# Side-chain changes in a minibinder designed against PatD

The target was the heterocyst frequency control protein PatD from Argonema, possibly represented here by a single domain.

Target sequence: MLPPNLSVRYQKFQQALEQLQQTAAQEKADSVKLRDSFGEVQQIFQSQIANLSGNELDSATLPSVQSYLTEIDKELRLLSIDVMFLQAARRSETAQARLTKISDRLHTLIAYCQALLQVQ

The site was a largely helical surface where Leu78, Ile81, Met84, Phe85 and Ala88 formed a hydrophobic strip. Around it lay acidic Asp82 and the basic residues Lys74, Arg77, Arg90, Arg91, Arg98, Lys101 and Arg105. The 66-residue binder faced this surface with its second and third helices and nearby loops.

Starting binder: MKEFNEEFEKIKREIRRLMPSLDDESRDVAERFLGILDQVMREPFSEDFKEQVARDGRDLIRMLRE

This is the structural model for those sequences.
Amino acid sequence: MLPPNLSVRYQKFQQALEQLQQTAAQEKADSVKLRDSFGEVQQIFQSQIANLSGNELDSATLPSVQSYLTEIDKELRLLSIDVMFLQAARRSETAQARLTKISDRLHTLIAYCQALLQVQ
Amino acid sequence: MKEFNEEFEKIKREIRRLMPSLDDESRDVAERFLGILDQVMREPFSEDFKEQVARDGRDLIRMLRE
Repeated sequence: MLPPNLSVRYQKFQQALEQLQQTAAQEKADSVKLRDSFGEVQQIFQSQIANLSGNELDSATLPSVQSYLTEIDKELRLLSIDVMFLQAARRSETAQARLTKISDRLHTLIAYCQALLQVQ
Repeated sequence: MKEFNEEFEKIKREIRRLMPSLDDESRDVAERFLGILDQVMREPFSEDFKEQVARDGRDLIRMLRE
């Protein structure tokens, strides 16, 4: 089970991911709104999630949280590429393919946050 | 064992060849992706992650040619 202050940080991060997910699900998704919303996701990750020290976690939970952080970091890097490519897309097929990838990665990221918040 | 750095260098070379023909937004995306490749080549990322980045690089080249 996560400490309360860490749980709040992951809840905030999940809420930002869910906002981005809602933006990406719009029928005519706005790539500028997506970029801005992803920027908030990145800011929360860097300021509240990625800078965790080992001193904030006990030895029993540290390895699993670090494993999730590694996976979240990888998914966010790939998501940043998807969002960037959506900005350059000129064809609706190309844009739709990236929106589908964005949606899939957001589902995965939200699932990681839910798993972390439910650890007993 | 995959030779990802060789493939990444090939991707970088192709993007640079396309660069002069790009409009401002495509040029910005291409330049940012080149920076990502430099980071990926410097850091110990998994083979799975590198394969996904390589696939994205090939996709970018295809998109820039459109």

All structures were computed, and the consequences of each change were deduced from a model's assessment of the interface, not from experiment. Each mutant was built on, and compared with, the current lead, initially the starting binder.

## 1. Asp56Leu

Predicted binding was improved by Asp56Leu, in the binder's third helix. The aspartate had formed salt bridges with target Arg98 and Lys101, but it also lay against hydrophobic Ile81 and Phe85 and near the like charge of Asp82. Leucine kept the hydrophobic contacts without the charge. Relief of repulsion and a better nonpolar match probably outweighed the lost salt bridges.

Elsewhere, binder Asp48 gained a salt bridge to target Lys74 and binder Glu66 a hydrogen bond to target Thr94, while binder Asp59 lost its link to Lys101. This mutant became the current lead.

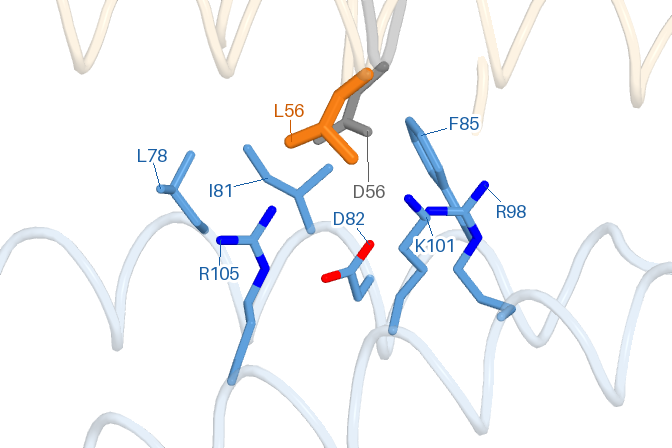
Asp56Leu beside target Ile81, Asp82, Phe85, Arg98 and Lys101, with the old side chain gray, the new one orange and target residues blue. Here and below, any dashes link polar atoms that lie close in one sampled model; the text goes by what most predictions agree on, which may be fewer bonds.

## 2. Val29Leu, Leu56Trp and Leu60Trp

Combining Val29Leu, Leu56Trp and Leu60Trp sharply decreased predicted affinity. In the lead, all three binder residues touched target Phe85, Val29 from the second helix and the leucines from the third. The mutant could not be placed reliably on the target. Enlarging them together may have overfilled the space around that ring, although no single change could be blamed.

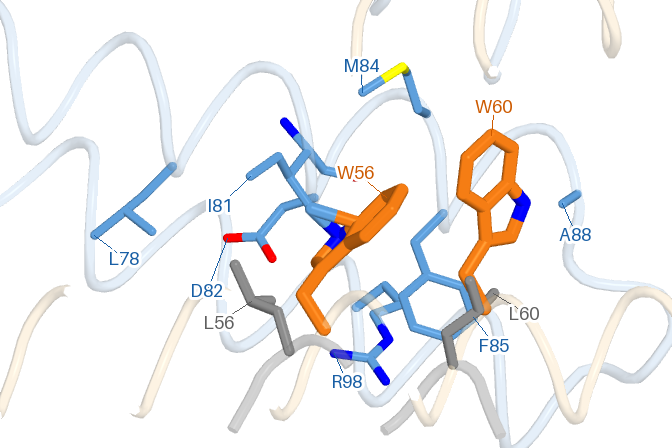
Leu56Trp and Leu60Trp near target Ile81, Met84 and Phe85.

## 3. Pro44Asp, Gln52Ser and Leu56Ala

The mutant carrying Pro44Asp, Gln52Ser and Leu56Ala ranked far lower. Binder loop position 44 had no consistent target contact in either form. Ser52 stayed against target Leu78 but lacked the glutamine's hydrogen bond to Arg105, and Ala56 reached Phe85 but no longer Ile81. Binder Ser26 and Asp48 also lost their polar links to the target. Thinner hydrophobic coverage at position 56 was a plausible cause, though it was not tested alone.

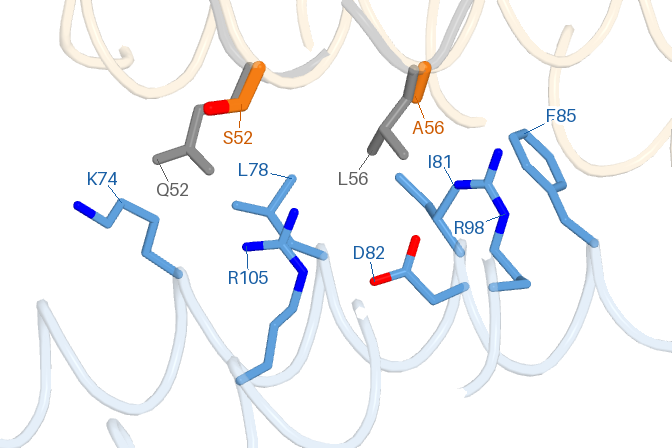
Leu56Ala and Gln52Ser with target Leu78, Ile81, Phe85 and Arg105.

## 4. Val29Leu, Phe49Lys and Leu56Gly

Together, Val29Leu, Phe49Lys and Leu56Gly had a strongly negative predicted effect. Binder Phe49, in the third helix, had rested against target Lys74, Arg77 and Leu78, and the model found no dependable arrangement for the mutant. A lysine there would bring positive charge to an already basic patch. Glycine at 56 would uncover target Ile81 and Phe85 and might loosen the binder's helix.

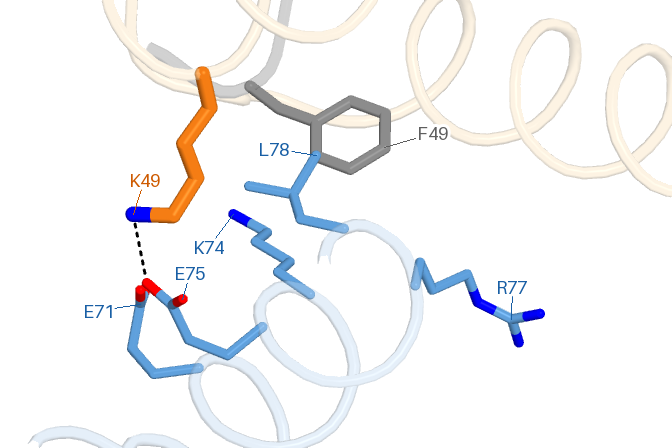
Phe49Lys near target Lys74, Arg77 and Leu78.

## 5. Met63Phe

Met63Phe alone was computed to be highly unfavorable. Near the end of the binder's third helix, methionine had fitted among target Phe85, Ala88, Ala89 and Thr94. Phenylalanine only grazed Phe85 and Arg90. Binder Val29 also lost contact with target Ala88, binder Phe33 with Met84, and binder Asp48 with Lys74. The rigid ring apparently did not fit this recess and disturbed the wider interface.

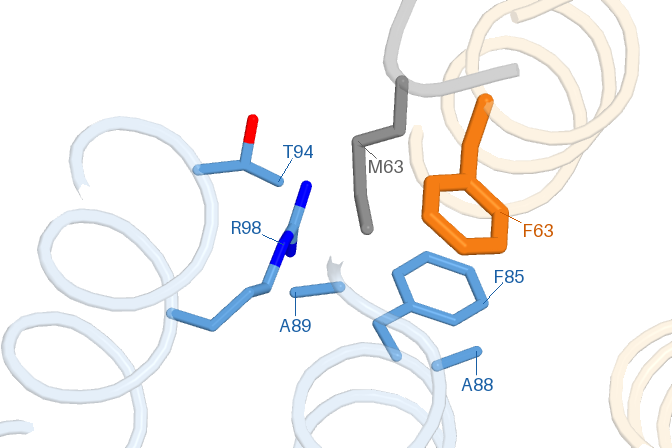
Met63Phe among target Phe85, Ala88, Ala89 and Thr94.

## 6. Glu25Asp, Phe33Gly and Asp48Glu

Predicted binding was greatly reduced by Glu25Asp, Phe33Gly and Asp48Glu. No trustworthy complex emerged, so only the earlier contacts could guide interpretation. The two acidic changes kept their charge, whereas Phe33Gly removed a second-helix ring that had spanned target Ile81, Met84 and Phe85. That loss was the likeliest explanation, but the combination could not establish it.

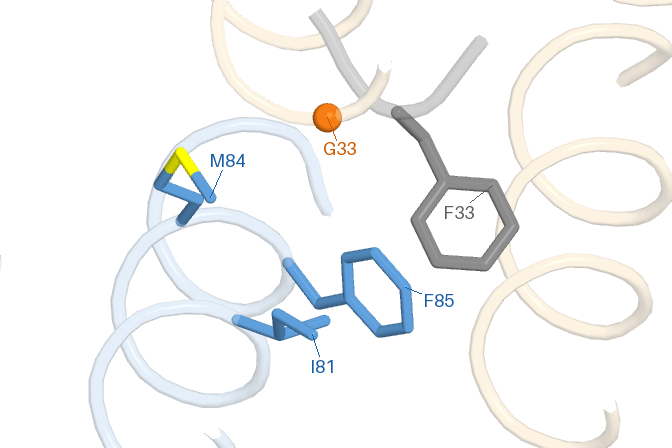
Phe33Gly opposite target Ile81, Met84 and Phe85.

## 7. Glu25Asn

With Glu25Asn, predicted binding was essentially unchanged. The glutamate, in the binder's second helix, had made only marginal contact with target Gln87 and Arg90, and asparagine still brushed Gln87. A negative charge at this edge seemed to contribute little, and the lead was retained.

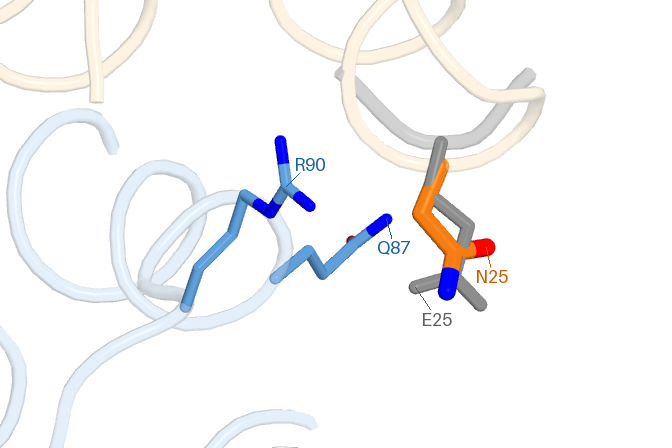
Glu25Asn near target Gln87 and Arg90.

## 8. Asp48Ser

Asp48Ser ranked about level with the current lead. Serine at this third-helix position gave up the salt bridge to target Lys74 and found no lasting replacement contact. The bridge therefore appeared dispensable, perhaps because exposed charges are already well solvated by water. The lead kept Asp48.

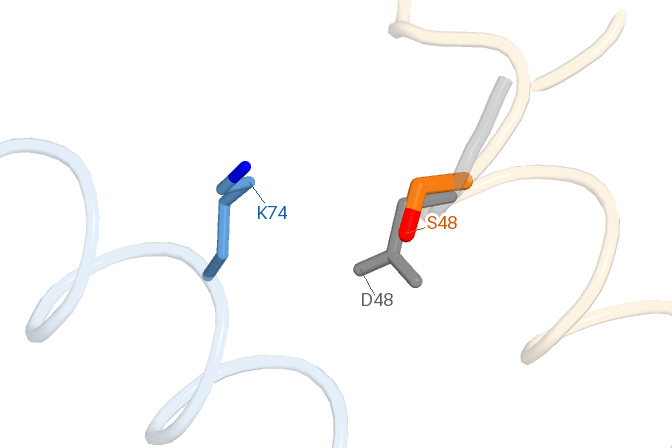
Asp48Ser beside target Lys74.

## 9. Ile36Tyr

Predicted affinity decreased steeply with Ile36Tyr. Both side chains, projecting from the binder's second helix, lay against target Ile81, so the contacts did not explain the result. The longer, hydroxyl-bearing ring may have fitted poorly where a compact aliphatic group had sufficed.

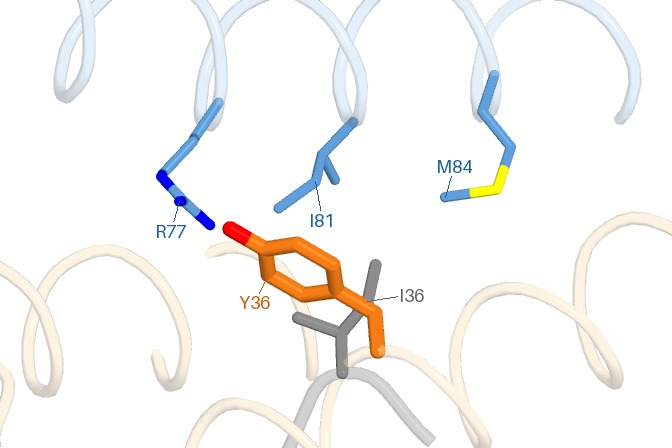
Ile36Tyr with target Arg77, Ile81 and Met84.

## 10. Arg32Gln, Gln39Met and Phe49Leu

The set of Arg32Gln, Gln39Met and Phe49Leu ranked much lower. In the lead, binder Arg32 had leaned on target Met84, Gln39 had skimmed Arg77, and Phe49 had covered Lys74, Arg77 and Leu78. The mutant's placement was too uncertain for contacts to be assigned. Shortening residue 32 or losing the ring at 49 could each have reduced the buried surface.

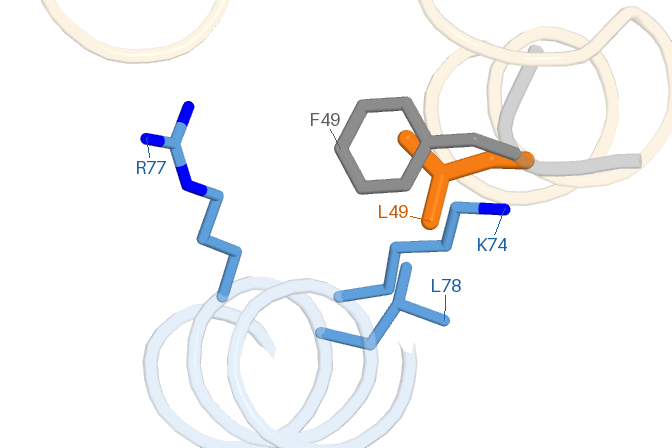
Phe49Leu facing target Lys74, Arg77 and Leu78.

## 11. Phe45Gln, Phe49Met and Asp59Ala

Predicted binding was reduced when Phe45Gln, Phe49Met and Asp59Ala were introduced together. Binder loop residue Phe45 had lain against target Arg77, which glutamine scarcely reached. Met49 kept the former ring's neighbors, while Ala59 lost the salt bridge to target Arg98. Aromatic faces pair well with arginine and lysine side chains, so the missing rings may have mattered, as may the missing charge.

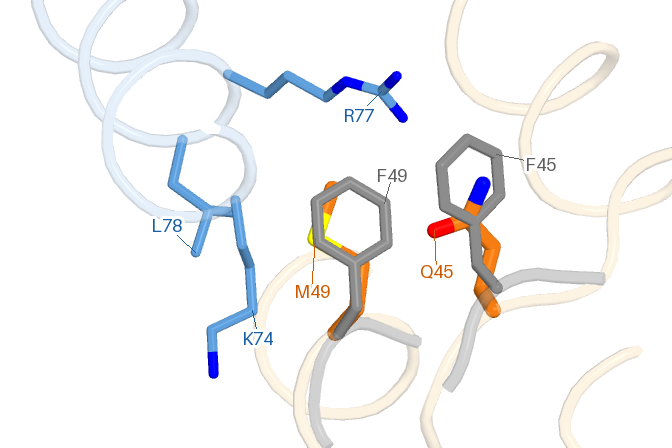
Phe49Met and Phe45Gln with target Lys74, Arg77 and Leu78.

## 12. Asp23Glu, Asp48Glu and Phe49Trp

Asp23Glu, Asp48Glu and Phe49Trp were jointly computed to be very unfavorable. Binder Glu23 preserved the loop's salt bridge to target Arg90, Glu48 made only slight contact with Lys74, and Trp49 still met Lys74, Arg77 and Leu78. Because Asp48Ser had lost the Lys74 bridge without penalty, the contacts offered little explanation. The bulk of tryptophan was one possible cause.

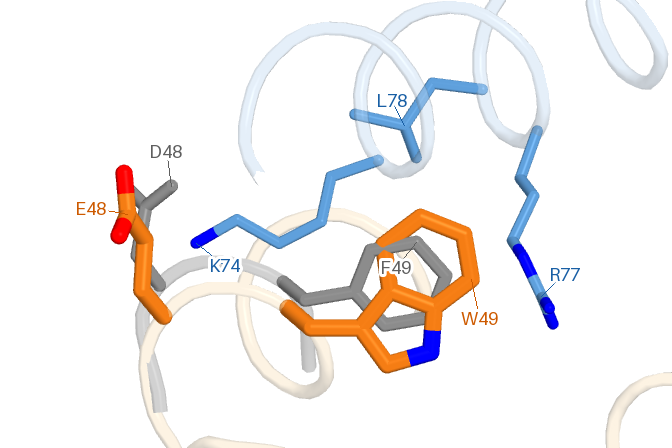
Phe49Trp and Asp48Glu near target Lys74, Arg77 and Leu78.

## 13. Met1Ser, Leu56Asp and Asp59Glu

The predicted effect of Met1Ser, Leu56Asp and Asp59Glu was strongly negative. Binder residue 1 made no steady target contact. Asp56 regained a salt bridge to target Arg98, but it again approached Asp82 and lost contact with Phe85. Glu59 kept the Arg98 bridge and touched Phe85.

Other contacts shifted: binder Gln39 and Glu43 formed polar links to target Arg77, while binder Val29 left Phe85. Consistent with the first mutant, added charge pairs did not appear to compensate for an acid on the hydrophobic strip.

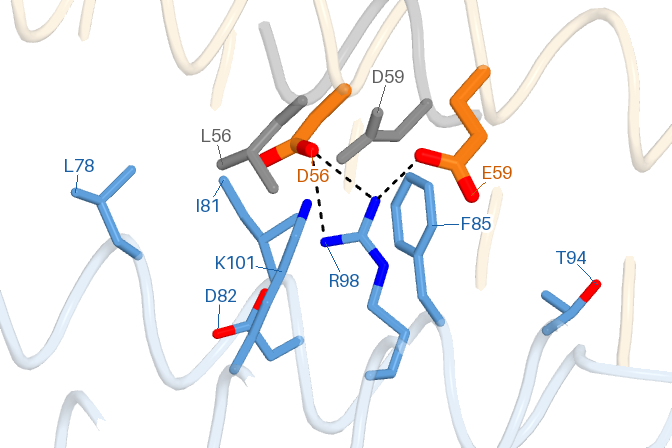
Leu56Asp and Asp59Glu among target Ile81, Asp82, Phe85 and Arg98.

## 14. Glu25Gly, Val53Ser and Glu66Leu

A large decrease in predicted affinity followed Glu25Gly, Val53Ser and Glu66Leu. The mutant had no well-defined position on the target. Binder Glu25 and Val53 had been marginal contacts, the latter with target Leu78, and terminal Glu66 had hydrogen-bonded to Thr94. Leucine's side chain could not supply that bond, and glycine and serine may have weakened the binder's helices, but the cause remained unresolved.

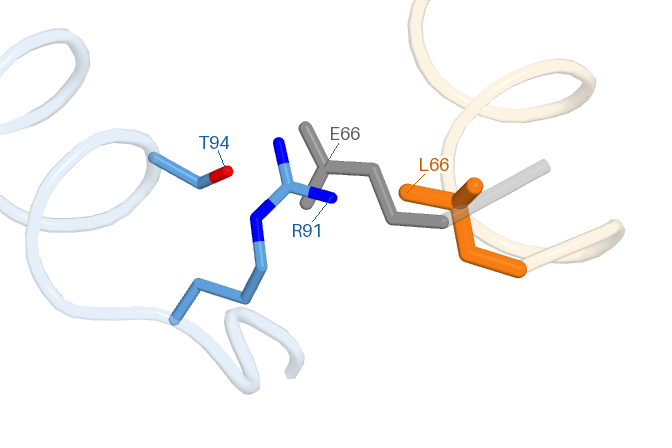
Glu66Leu beside target Arg91 and Thr94.

## 15. Gln52Arg

Gln52Arg left the ranking about where it was. Arginine stayed against target Leu78 and formed a salt bridge with Glu75, but it replaced the hydrogen bond to Arg105 with a close approach of like charges. The bridge from binder Asp48 to Lys74 also disappeared. Gains and losses may have canceled, or this position may have mattered little. The change was not kept.

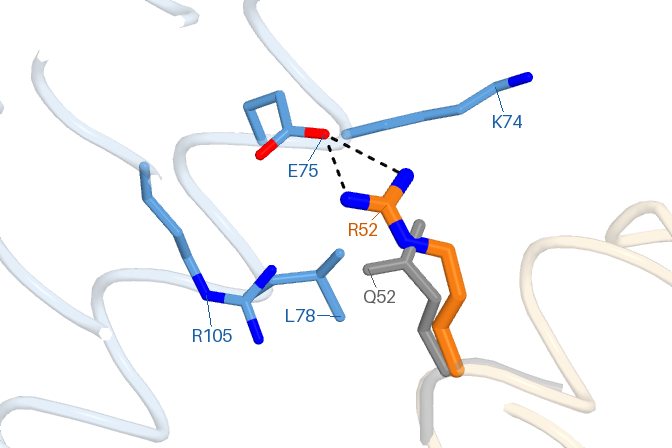
Gln52Arg with target Glu75, Leu78 and Arg105.

## 16. Arg32Ile, Phe49Met and Glu66Lys

With Arg32Ile, Phe49Met and Glu66Lys, predicted binding was severely reduced. The model could not settle on a complex. The changes affected binder residues that had touched target Met84, the patch around Arg77, and Thr94, respectively. Phe49Met had appeared earlier with a milder loss, suggesting that the other changes contributed. Lys66, for example, might have been repelled by nearby target Arg91.

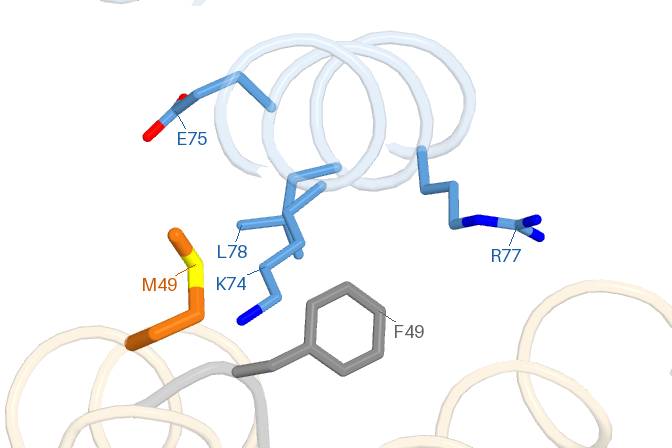
Phe49Met near target Lys74, Arg77 and Leu78.

## 17. Met1Ser, Phe49Tyr and Met63Ile

The combination of Met1Ser, Phe49Tyr and Met63Ile ranked higher. Binder Ser1 made no steady target contact. Tyr49 retained a six-membered ring against target Lys74, Arg77 and Leu78, adding a hydroxyl that might suit these polar surroundings. Ile63 touched Phe85, Ala88 and Thr94, though no longer Ala89, and presumably fitted where phenylalanine had not. The contacts did not reveal which change was responsible. All three were carried into the new current lead.

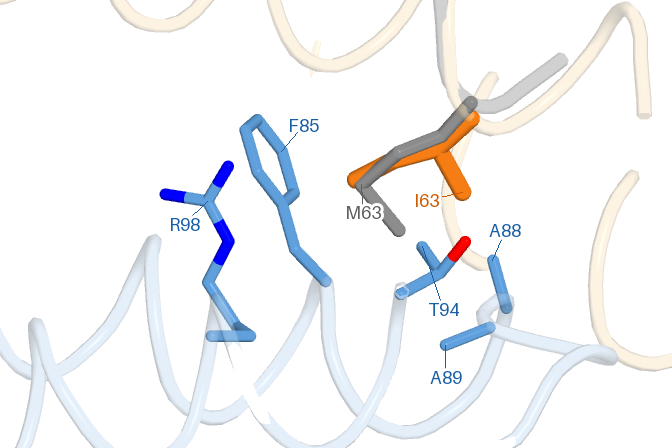
Met63Ile among target Phe85, Ala88, Ala89 and Thr94.

## 18. Ser26Gly, Gln52Gly and Ile63Met

Ser26Gly, Gln52Gly and Ile63Met together had a roughly neutral predicted effect. The glycines removed the binder's hydrogen bonds to target Arg90 and Arg105, while Met63 touched Phe85, Ala89 and Thr94. Binder Leu56 additionally reached target Leu78, and binder Asp48 lost its Lys74 bridge and neared the like charge of Glu71. Unless opposing effects canceled, both hydrogen bonds were expendable and either aliphatic residue served at 63. The current lead stood.

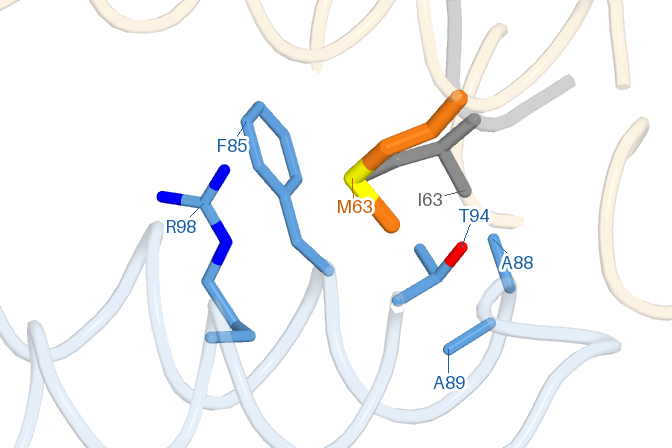
Ile63Met with target Phe85, Ala88, Ala89 and Thr94.

## The resulting design

The best design was mutant 17, which differed from the start by Met1Ser, Phe49Tyr, Asp56Leu and Met63Ile. It ranked far higher than the starting binder, and its interface was predicted with confidence.

Final binder: SKEFNEEFEKIKREIRRLMPSLDDESRDVAERFLGILDQVMREPFSEDYKEQVARLGRDLIRILRE

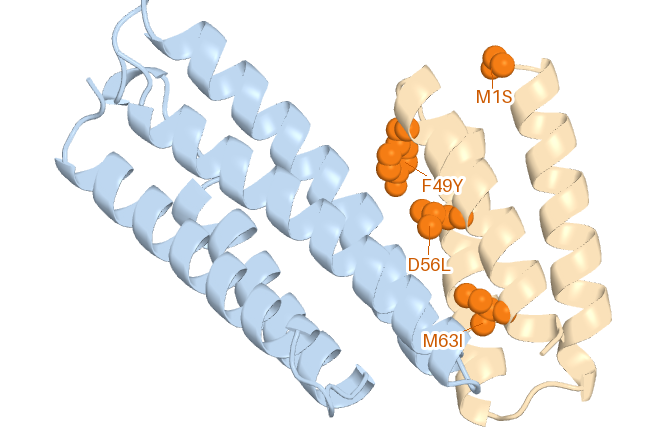
The final complex, with the target pale blue, the binder pale orange and side chains differing from the start as orange spheres.

The predictions favored close-fitting hydrophobic coverage of target Ile81, Met84, Phe85 and Ala88, supplied by binder Val29, Phe33, Ile36, Leu56, Leu60 and Ile63. Single changes gave the clearest guidance: leucine over aspartate at 56, isoleucine over tyrosine at 36, and methionine over phenylalanine at 63, where isoleucine also served. Combined changes suggested phenylalanine or tyrosine at 49, against target Lys74, Arg77 and Leu78, with Phe45 alongside.

At the rim, binder Asp23, Asp59 and Glu66 paired with target Arg90, Arg98 and Arg91, although their individual value was not isolated. Binder positions 25, 48 and 52 tolerated other polar residues. The predictions argued against an acid beside target Asp82, larger rings at closely fitted positions, and trimming the side chains that covered the hydrophobic strip.